A helical minibinder against translation initiation factor 1A

The binder covered a patch of strands, loops and a short helical stretch on translation initiation factor 1A from the TACK group of archaea. This surface offered exposed aromatic side chains, with arginines on one side and acidic residues on the other. All structures and outcomes described here were computed, and none came from an assay.

Target sequence: MSKRKEDREEVERSLDAEMEELLPADELEIFGRVLEPLGKGHFRVECIDNLIRICRVRGKLRGRRAWIKRGDIVLISLWPFQRTKGDIVVRYDRQQVEWLIEKGYIPRDWATLEEG

Starting binder, 64 residues: HISEEEIERREREMLARIQERYEPLEALVEANPGDGEIDDLFDRFMEWATRGYRAARRALRAQQ

This is the structural model for those sequences.
Amino acid sequence: MSKRKEDREEVERSLDAEMEELLPADELEIFGRVLEPLGKGHFRVECIDNLIRICRVRGKLRGRRAWIKRGDIVLISLWPFQRTKGDIVVRYDRQQVEWLIEKGYIPRDWATLEEG
Amino acid sequence: HISEEEIERREREMLARIQERYEPLEALVEANPGDGEIDDLFDRFMEWATRGYRAARRALRAQQ
């Protein structure tokens, strides 16, 4: 078995472990893709249940280094008392998005969405 | 052993109490746009409310 093949398998096992903590924990969390910023840390997000929600960015993601843009794949924490709204709590990077597609959590066409 | 209907009623009451506490915080955020400390307060409230709701819901359903 080549060294390249062993390295890929180790990365996949590490990513599998990492993603366990980044998947929806229950029905109050849902995947989404960012459609557009609305200003002041709010975003229009299309969620995987086909509903569009206005979502507020939470805490650490509000900083300039973690700013969110159109096309990003995110995890939404729904407000328990108003589930038409939610907070963006995770922004998945490219490797994580590909992992989600390969595992069947989100459709592949979500990763190829280009801003018009 | 409580019924599904009674569990749902208690969950609705809990959510209503959370919403009552949310409304003045939302007003504070809207009155102070861009205030990082007030934004952090609101974030912490939502984290606490969601975690508390999940814990309480789990406890109620364990009595079913």

In the starting model, L15, I18, Q19 and Y22 of the binder's first helix gathered around the target's F81. The second helix ran from D40 and D43, near the target's arginines, past F42 and M46 to Y53, R54 and R57, near its acidic loop. Each mutant was made from the running best, initially this design, and compared with it.

The first mutant, L15→Y with Y22→R, was far less likely to bind, by the model. L15 had touched the target's P80 and F81, whereas the tyrosine reached only F81. R22 formed a hydrogen bond to the target's Q82 but gave up the contacts of Y22 with W79 and F81, probably a poor exchange for aromatic packing.

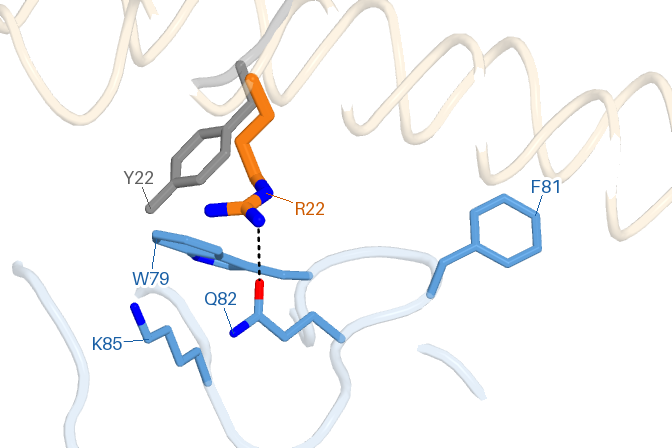
Y22→R near the target's W79, F81 and Q82, with the old side chain gray, the new one orange and target residues blue. Throughout, dashed lines are the polar contacts of just the one model drawn; the text follows the consensus of the predictions, so the two can differ.

Y53→D with R57→N made predicted binding far less likely, and the model could not place this mutant reliably. Y53 had rested against the target's L28 and P80 and hydrogen-bonded to R83, while R57 had paired with the target's E27. Two short polar side chains presumably could not replace that reach and surface.

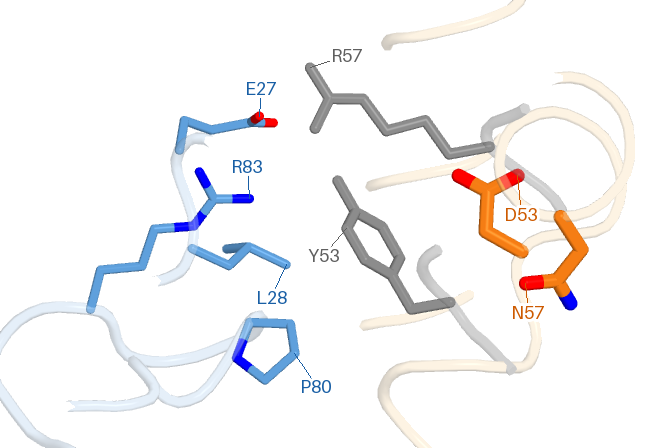
Y53→D and R57→N overlaid on the earlier pose, with the target's E27, L28, P80 and R83.

The mutant carrying Y22→L and P33→Y was also much less likely to bind, by the model. In the binder's loop, P33 had only grazed the target's K40, and the tyrosine now lay along K40, G41 and H42, hydrogen-bonding to the backbone. L22, however, kept the target's F81 and lost W79. Added contacts at the edge evidently did not guarantee a better design.

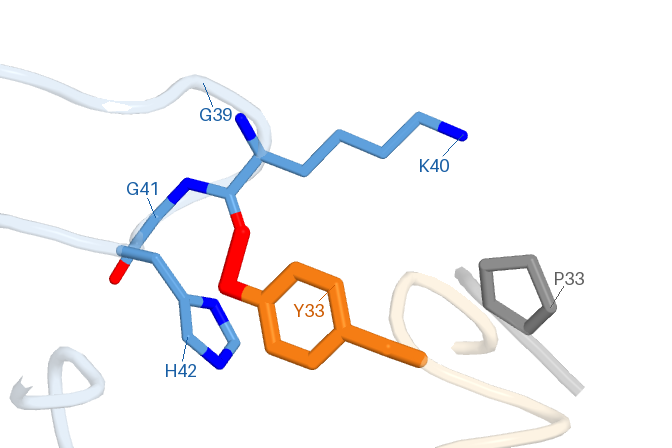
P33→Y with the old binder overlaid on the new pose, beside the target's K40, G41 and H42.

D40→N with E47→Q left the predicted likelihood of binding about the same, and the running best was kept. The salt bridge from D40 to the target's R62 became a hydrogen bond, and Q47 lay against the target's R58 as E47 had. Both charges appeared dispensable when amides of similar shape replaced them.

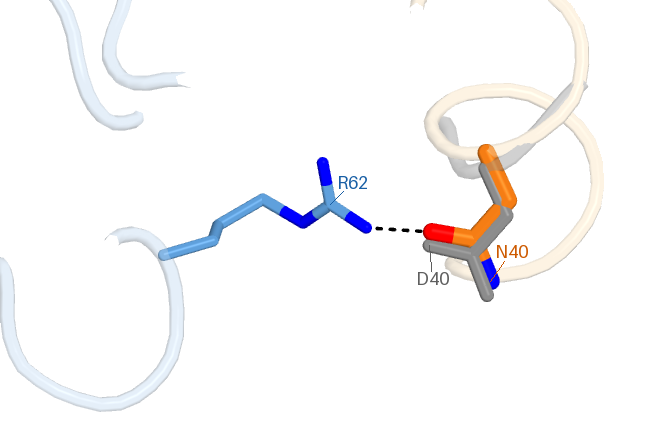
D40→N beside the target's R62.

With D39→E and Y53→L, the binder was less likely to bind, by the model. The longer E39 reached the target's R62 and made a salt bridge. L53 lost the hydrogen bond to the target's R83 and scarcely met L28 and P80, suggesting that leucine was too short to stand in for tyrosine.

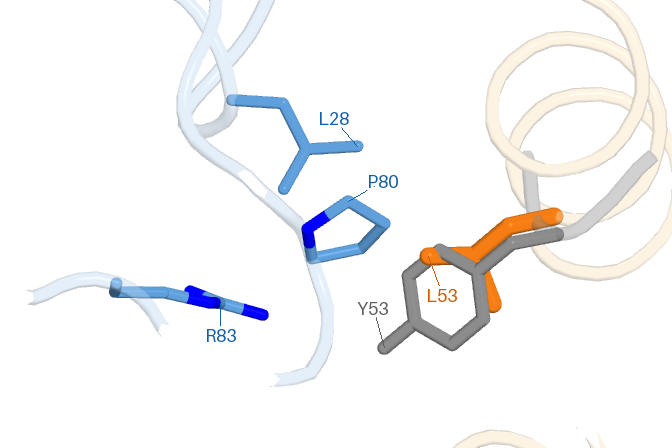
Y53→L with the target's L28, P80 and R83.

For F42→L with D43→N, the model judged binding far less likely. F42 had lain against the target's R56 and W79, but leucine only brushed R56. D43 had bridged the target's R56 and R62, touched R58 and hydrogen-bonded to the backbone of G59. Asparagine retained just a hydrogen bond to R56, as might be expected when an acid between two arginines loses its charge.

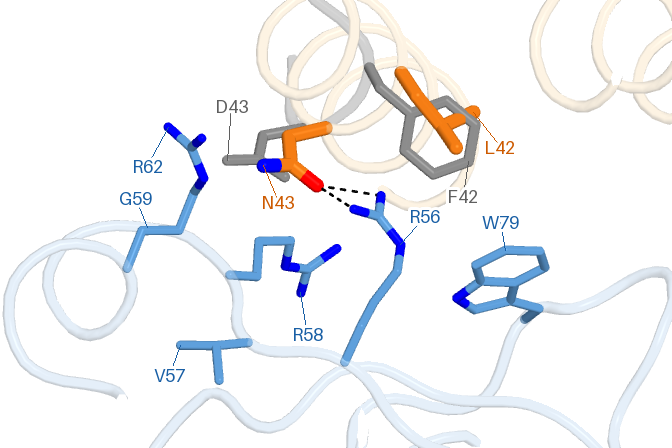
D43→N and F42→L among the target's R56, R58, G59, R62 and W79.

The same positions were then changed by F42→Y and D43→L, giving a mutant that was less likely to bind, by the model. Y42 preserved the ring contacts and added hydrogen bonds to the target's W79 and D87, while L43 touched only the target's R58. Both mutants lacking D43 had thus fallen back, which pointed to its carboxylate, although neither isolated it.

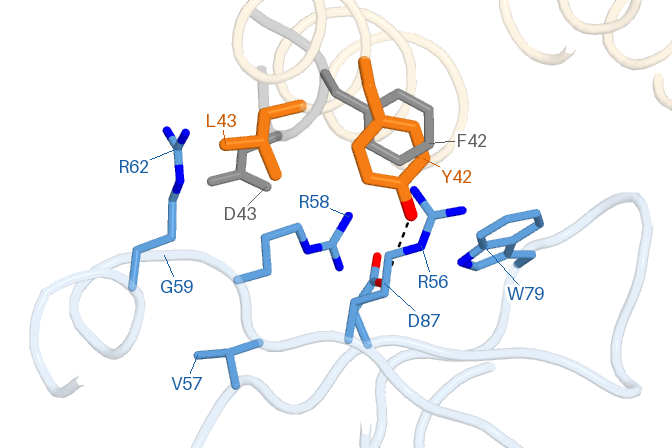
D43→L and F42→Y with the target's R56, R58, R62, W79 and D87.

I18→L with M46→V lowered the predicted chance of binding. L18 met the target's F81 as isoleucine had. M46 had spanned the target's W79 and F81, whereas V46 reached only W79, and the binder's Q19 also lost F81. Valine is short and, being branched near the backbone, suits helices poorly, so either property may have mattered.

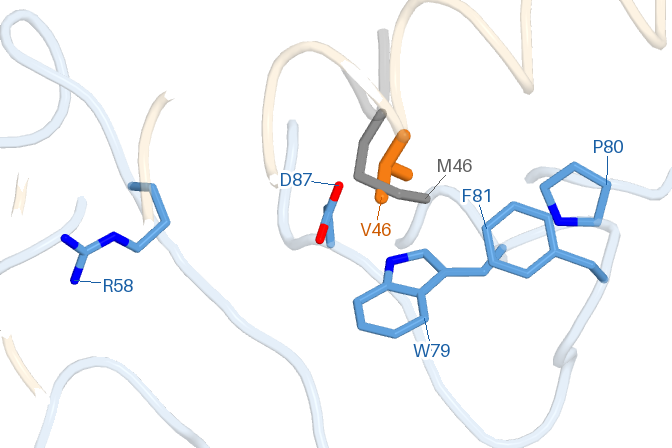
M46→V near the target's W79, P80 and F81.

The combination of F42→W and R57→H was far less likely to bind, by the model, and yielded no dependable binding position. Tryptophan may have been too bulky for the space beside the target's R56 and W79. Histidine, short and mostly uncharged, was also a poor prospect for maintaining the salt bridge to the target's E27.

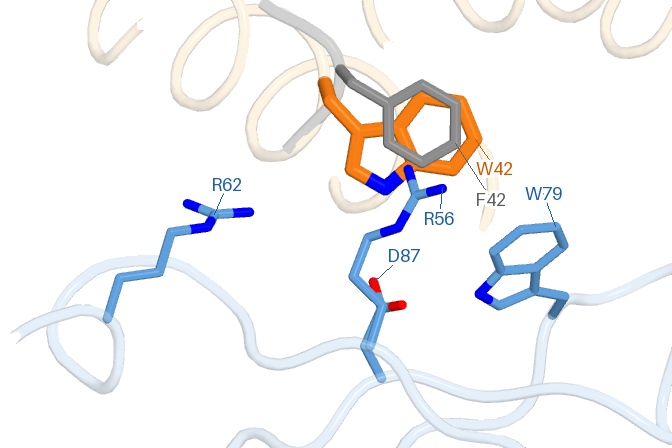
F42→W with the target's R56, R62, W79 and D87.

After L15→F and E47→P, binding was again predicted to be much less likely, and the arrangement of the complex was uncertain. L15 had contacted the target's P80 and F81, and E47 its R58. Proline lacks the backbone hydrogen that a helix needs and may have distorted the second helix, though the phenylalanine could also have contributed.

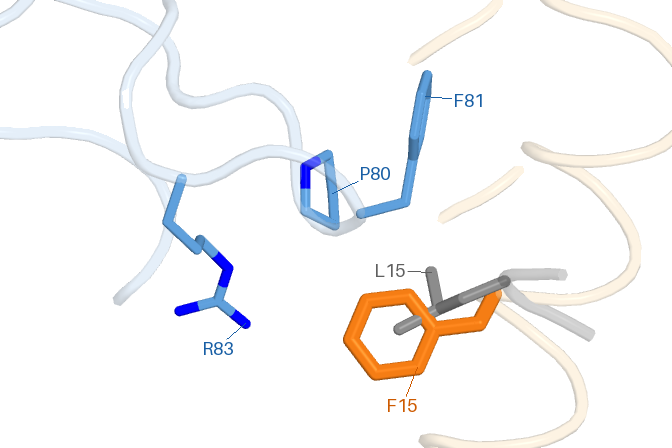
L15→F near the target's P80, F81 and R83.

Q19→M with M46→F produced a mutant far less likely to bind, by the model, with no trustworthy placement on the target. Both original residues had touched the target's F81, and M46 had also touched W79. A rigid ring may have fitted between these aromatics less readily than flexible methionine did.

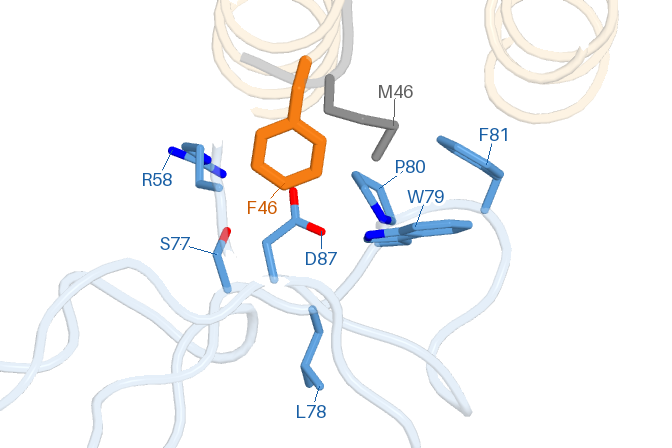
M46→F with the target's W79, P80 and F81.

The model rated E47→D with R54→N less likely to bind. D47 made no lasting contact, where E47 had reached the target's R58. R54 had leaned on the target's D26 and L28 and formed salt bridges with D26 and E29, but asparagine kept only a hydrogen bond to D26. A long cationic side chain seemed better matched to these two acids.

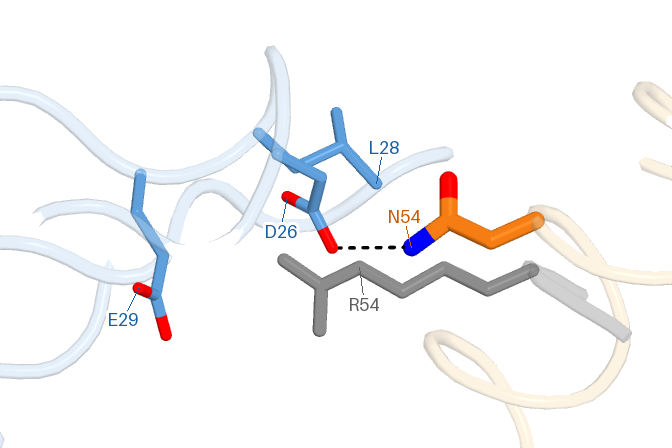
R54→N with the target's D26, L28 and E29.

The mutant with R17→E and E23→D was more likely to bind, by the model, and became the running best, so both substitutions were carried forward. Neither position touched the target consistently before or after, although the binder's F45 now met the target's F81. The contacts did not explain the gain well. A more negative binder may have suited the target's arginines, or the helices may have shifted.

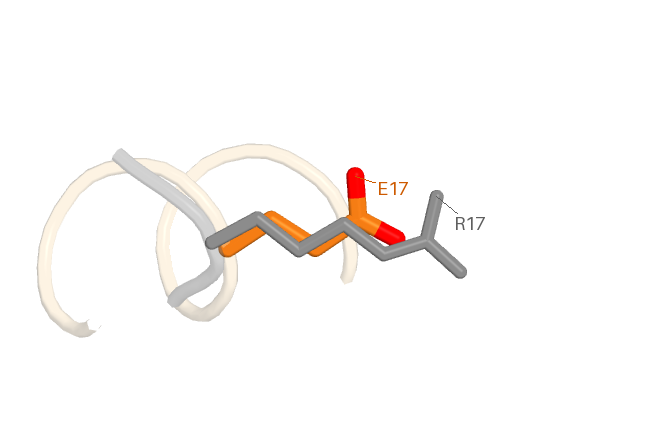
R17→E, with no target residue close enough to be drawn.

On this background, Y22→D with P33→K made binding far less likely, by the model, which found no reliable way to seat the binder. Aspartate removed the ring that had met the target's W79 and F81, and lysine put a positive charge where P33 had neighboured the target's K40. All three mutants that replaced Y22 had now fared much worse, each with a second substitution.

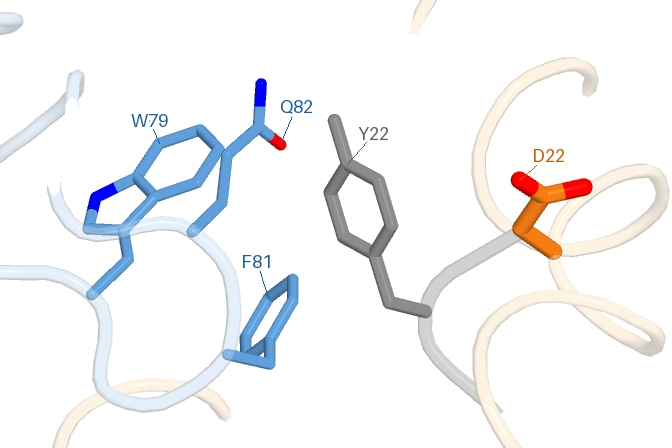
Y22→D overlaid on the earlier pose, with the target's W79, F81 and Q82.

L15→M with Q19→N sharply reduced the predicted likelihood of binding. Yet M15 still touched the target's P80 and F81, N19 still touched F81, and the binder's E26 gained a salt bridge to the target's K85. The contacts offered no explanation for the decline.

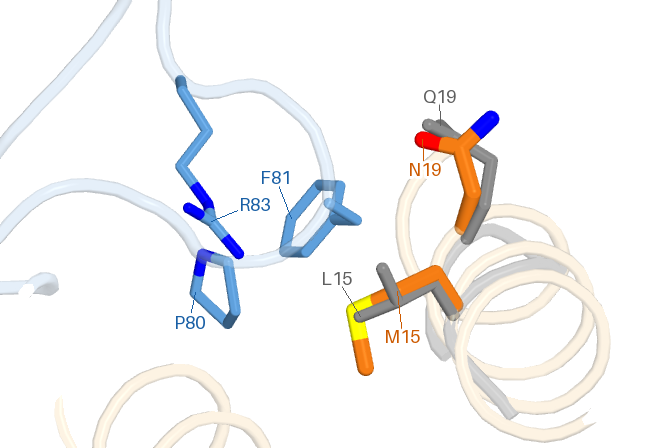
L15→M and Q19→N near the target's P80, F81 and R83.

Q19→F with R54→K was less likely to bind, by the model. F19 kept the contact with the target's F81, but the binder's F45 lost it. K54 still met the target's D26 and L28, though it formed a salt bridge only with D26. Arginine's broad, forked end was probably better able to engage the target's D26 and E29 together.

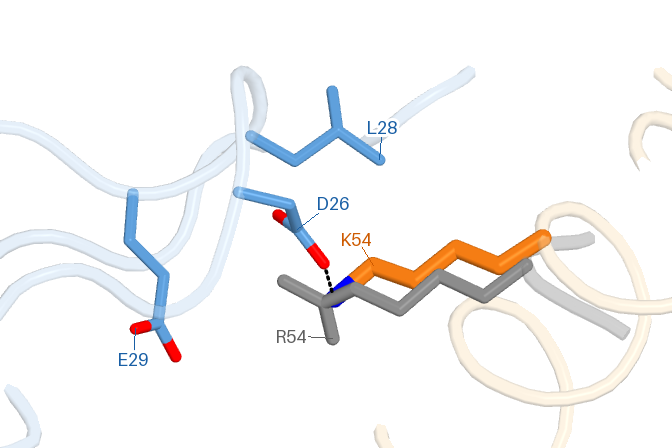
R54→K with the target's D26, L28 and E29.

With E11→N and E47→D, the modelled chance of binding fell far below that of the running best. Position 11 stayed clear of the target, and D47 replaced the packing of E47 against the target's R58 with a salt bridge. The contacts did not account for so large a loss, though both new residues favor helices less than glutamate does.

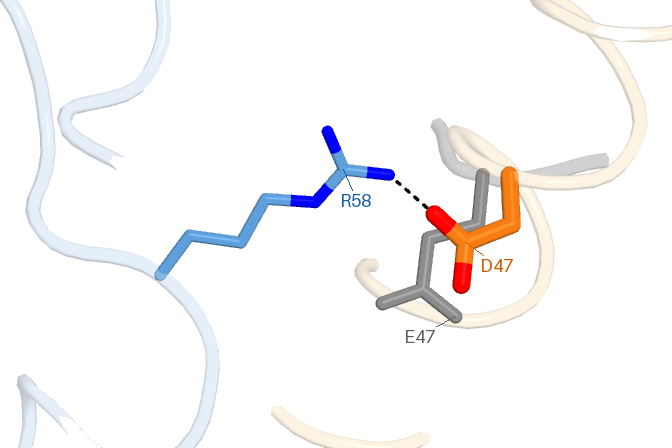
E47→D beside the target's R58.

I18→L with F42→Q was more likely to bind, by the model, and both substitutions entered the running best. L18 maintained the contact with the target's F81. Q42 gave up the target's W79 but lay against R56 and hydrogen-bonded to it, and the binder's D39 gained a backbone hydrogen bond to the same arginine. A slender polar side chain may have suited R56 better than a ring did. However, I18→L had previously appeared only alongside M46→V, so its share could not be separated.

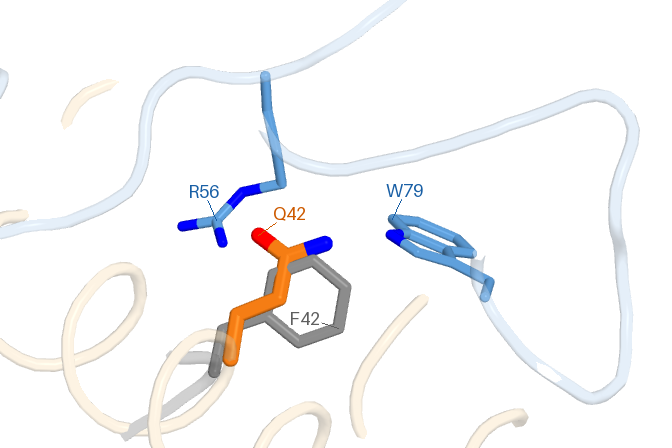
F42→Q with the target's R56 and W79.

The mutant with L15→R and D39→E was about as likely to bind, by the model, and was not carried forward. R15 still lay against the target's P80 and F81 but brought its charge close to R83. E39 kept the backbone hydrogen bond and added salt bridges to the target's R62 and R65, while the binder's Y53 and R54 lost touch with the target's L28. Gains and losses may have cancelled.

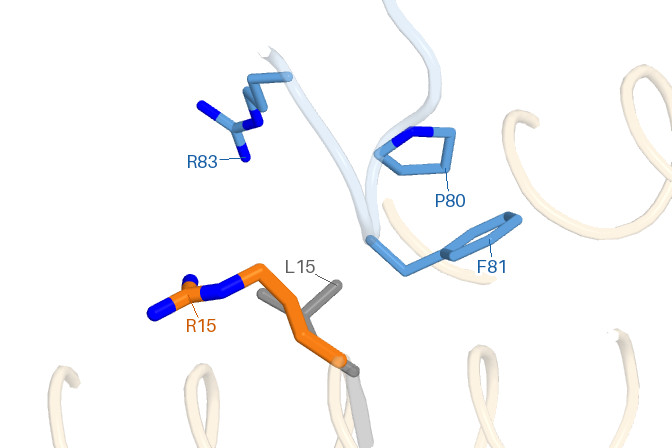
L15→R near the target's P80, F81 and R83.

The best design overall therefore carried R17→E, I18→L, E23→D and F42→Q. By the model, it was far more likely to bind than the starting design, and its interface was predicted with confidence.

Final binder: HISEEEIERREREMLAELQERYDPLEALVEANPGDGEIDDLQDRFMEWATRGYRAARRALRAQQ

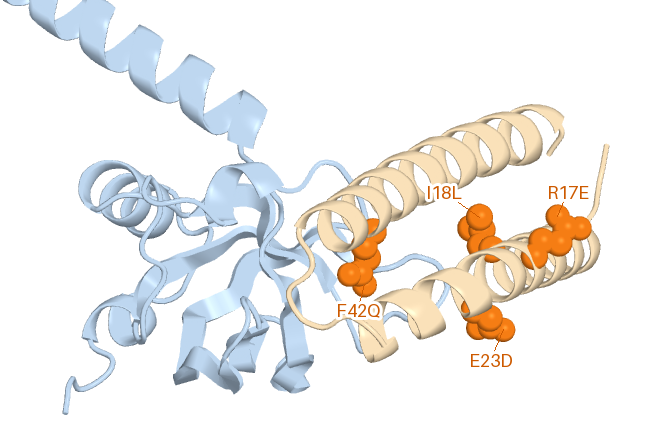
The final complex, with the target pale blue, the binder pale orange and the side chains that differ from the start as orange spheres.

Because the substitutions came in pairs, the lessons for single positions remained inferences. Around the target's W79, P80 and F81, the predictions favored a close-fitting, largely nonpolar cover from the binder's L15, L18, Q19, F45, aromatic Y22 and flexible M46. Facing the target's R56, R58 and R62, they favored aspartate at binder position 43, glutamine at 42 and a long polar side chain at 47, with either acid or amide tolerated at 40. At the other end, they favored the binder's Y53 for the target's L28, P80 and R83, and arginines at 54 and 57 for the target's D26, E27 and E29.

The predictions weighed against removing the binder's tyrosine rings at 22 and 53, neutralizing its D43, or shortening its side chains at 46, 47 and 54. They also disfavored mutants with aromatic rings at binder positions 15 or 46, tryptophan at 42, or proline within the second helix. Extra contacts at the rim did not rescue designs that had lost central ones.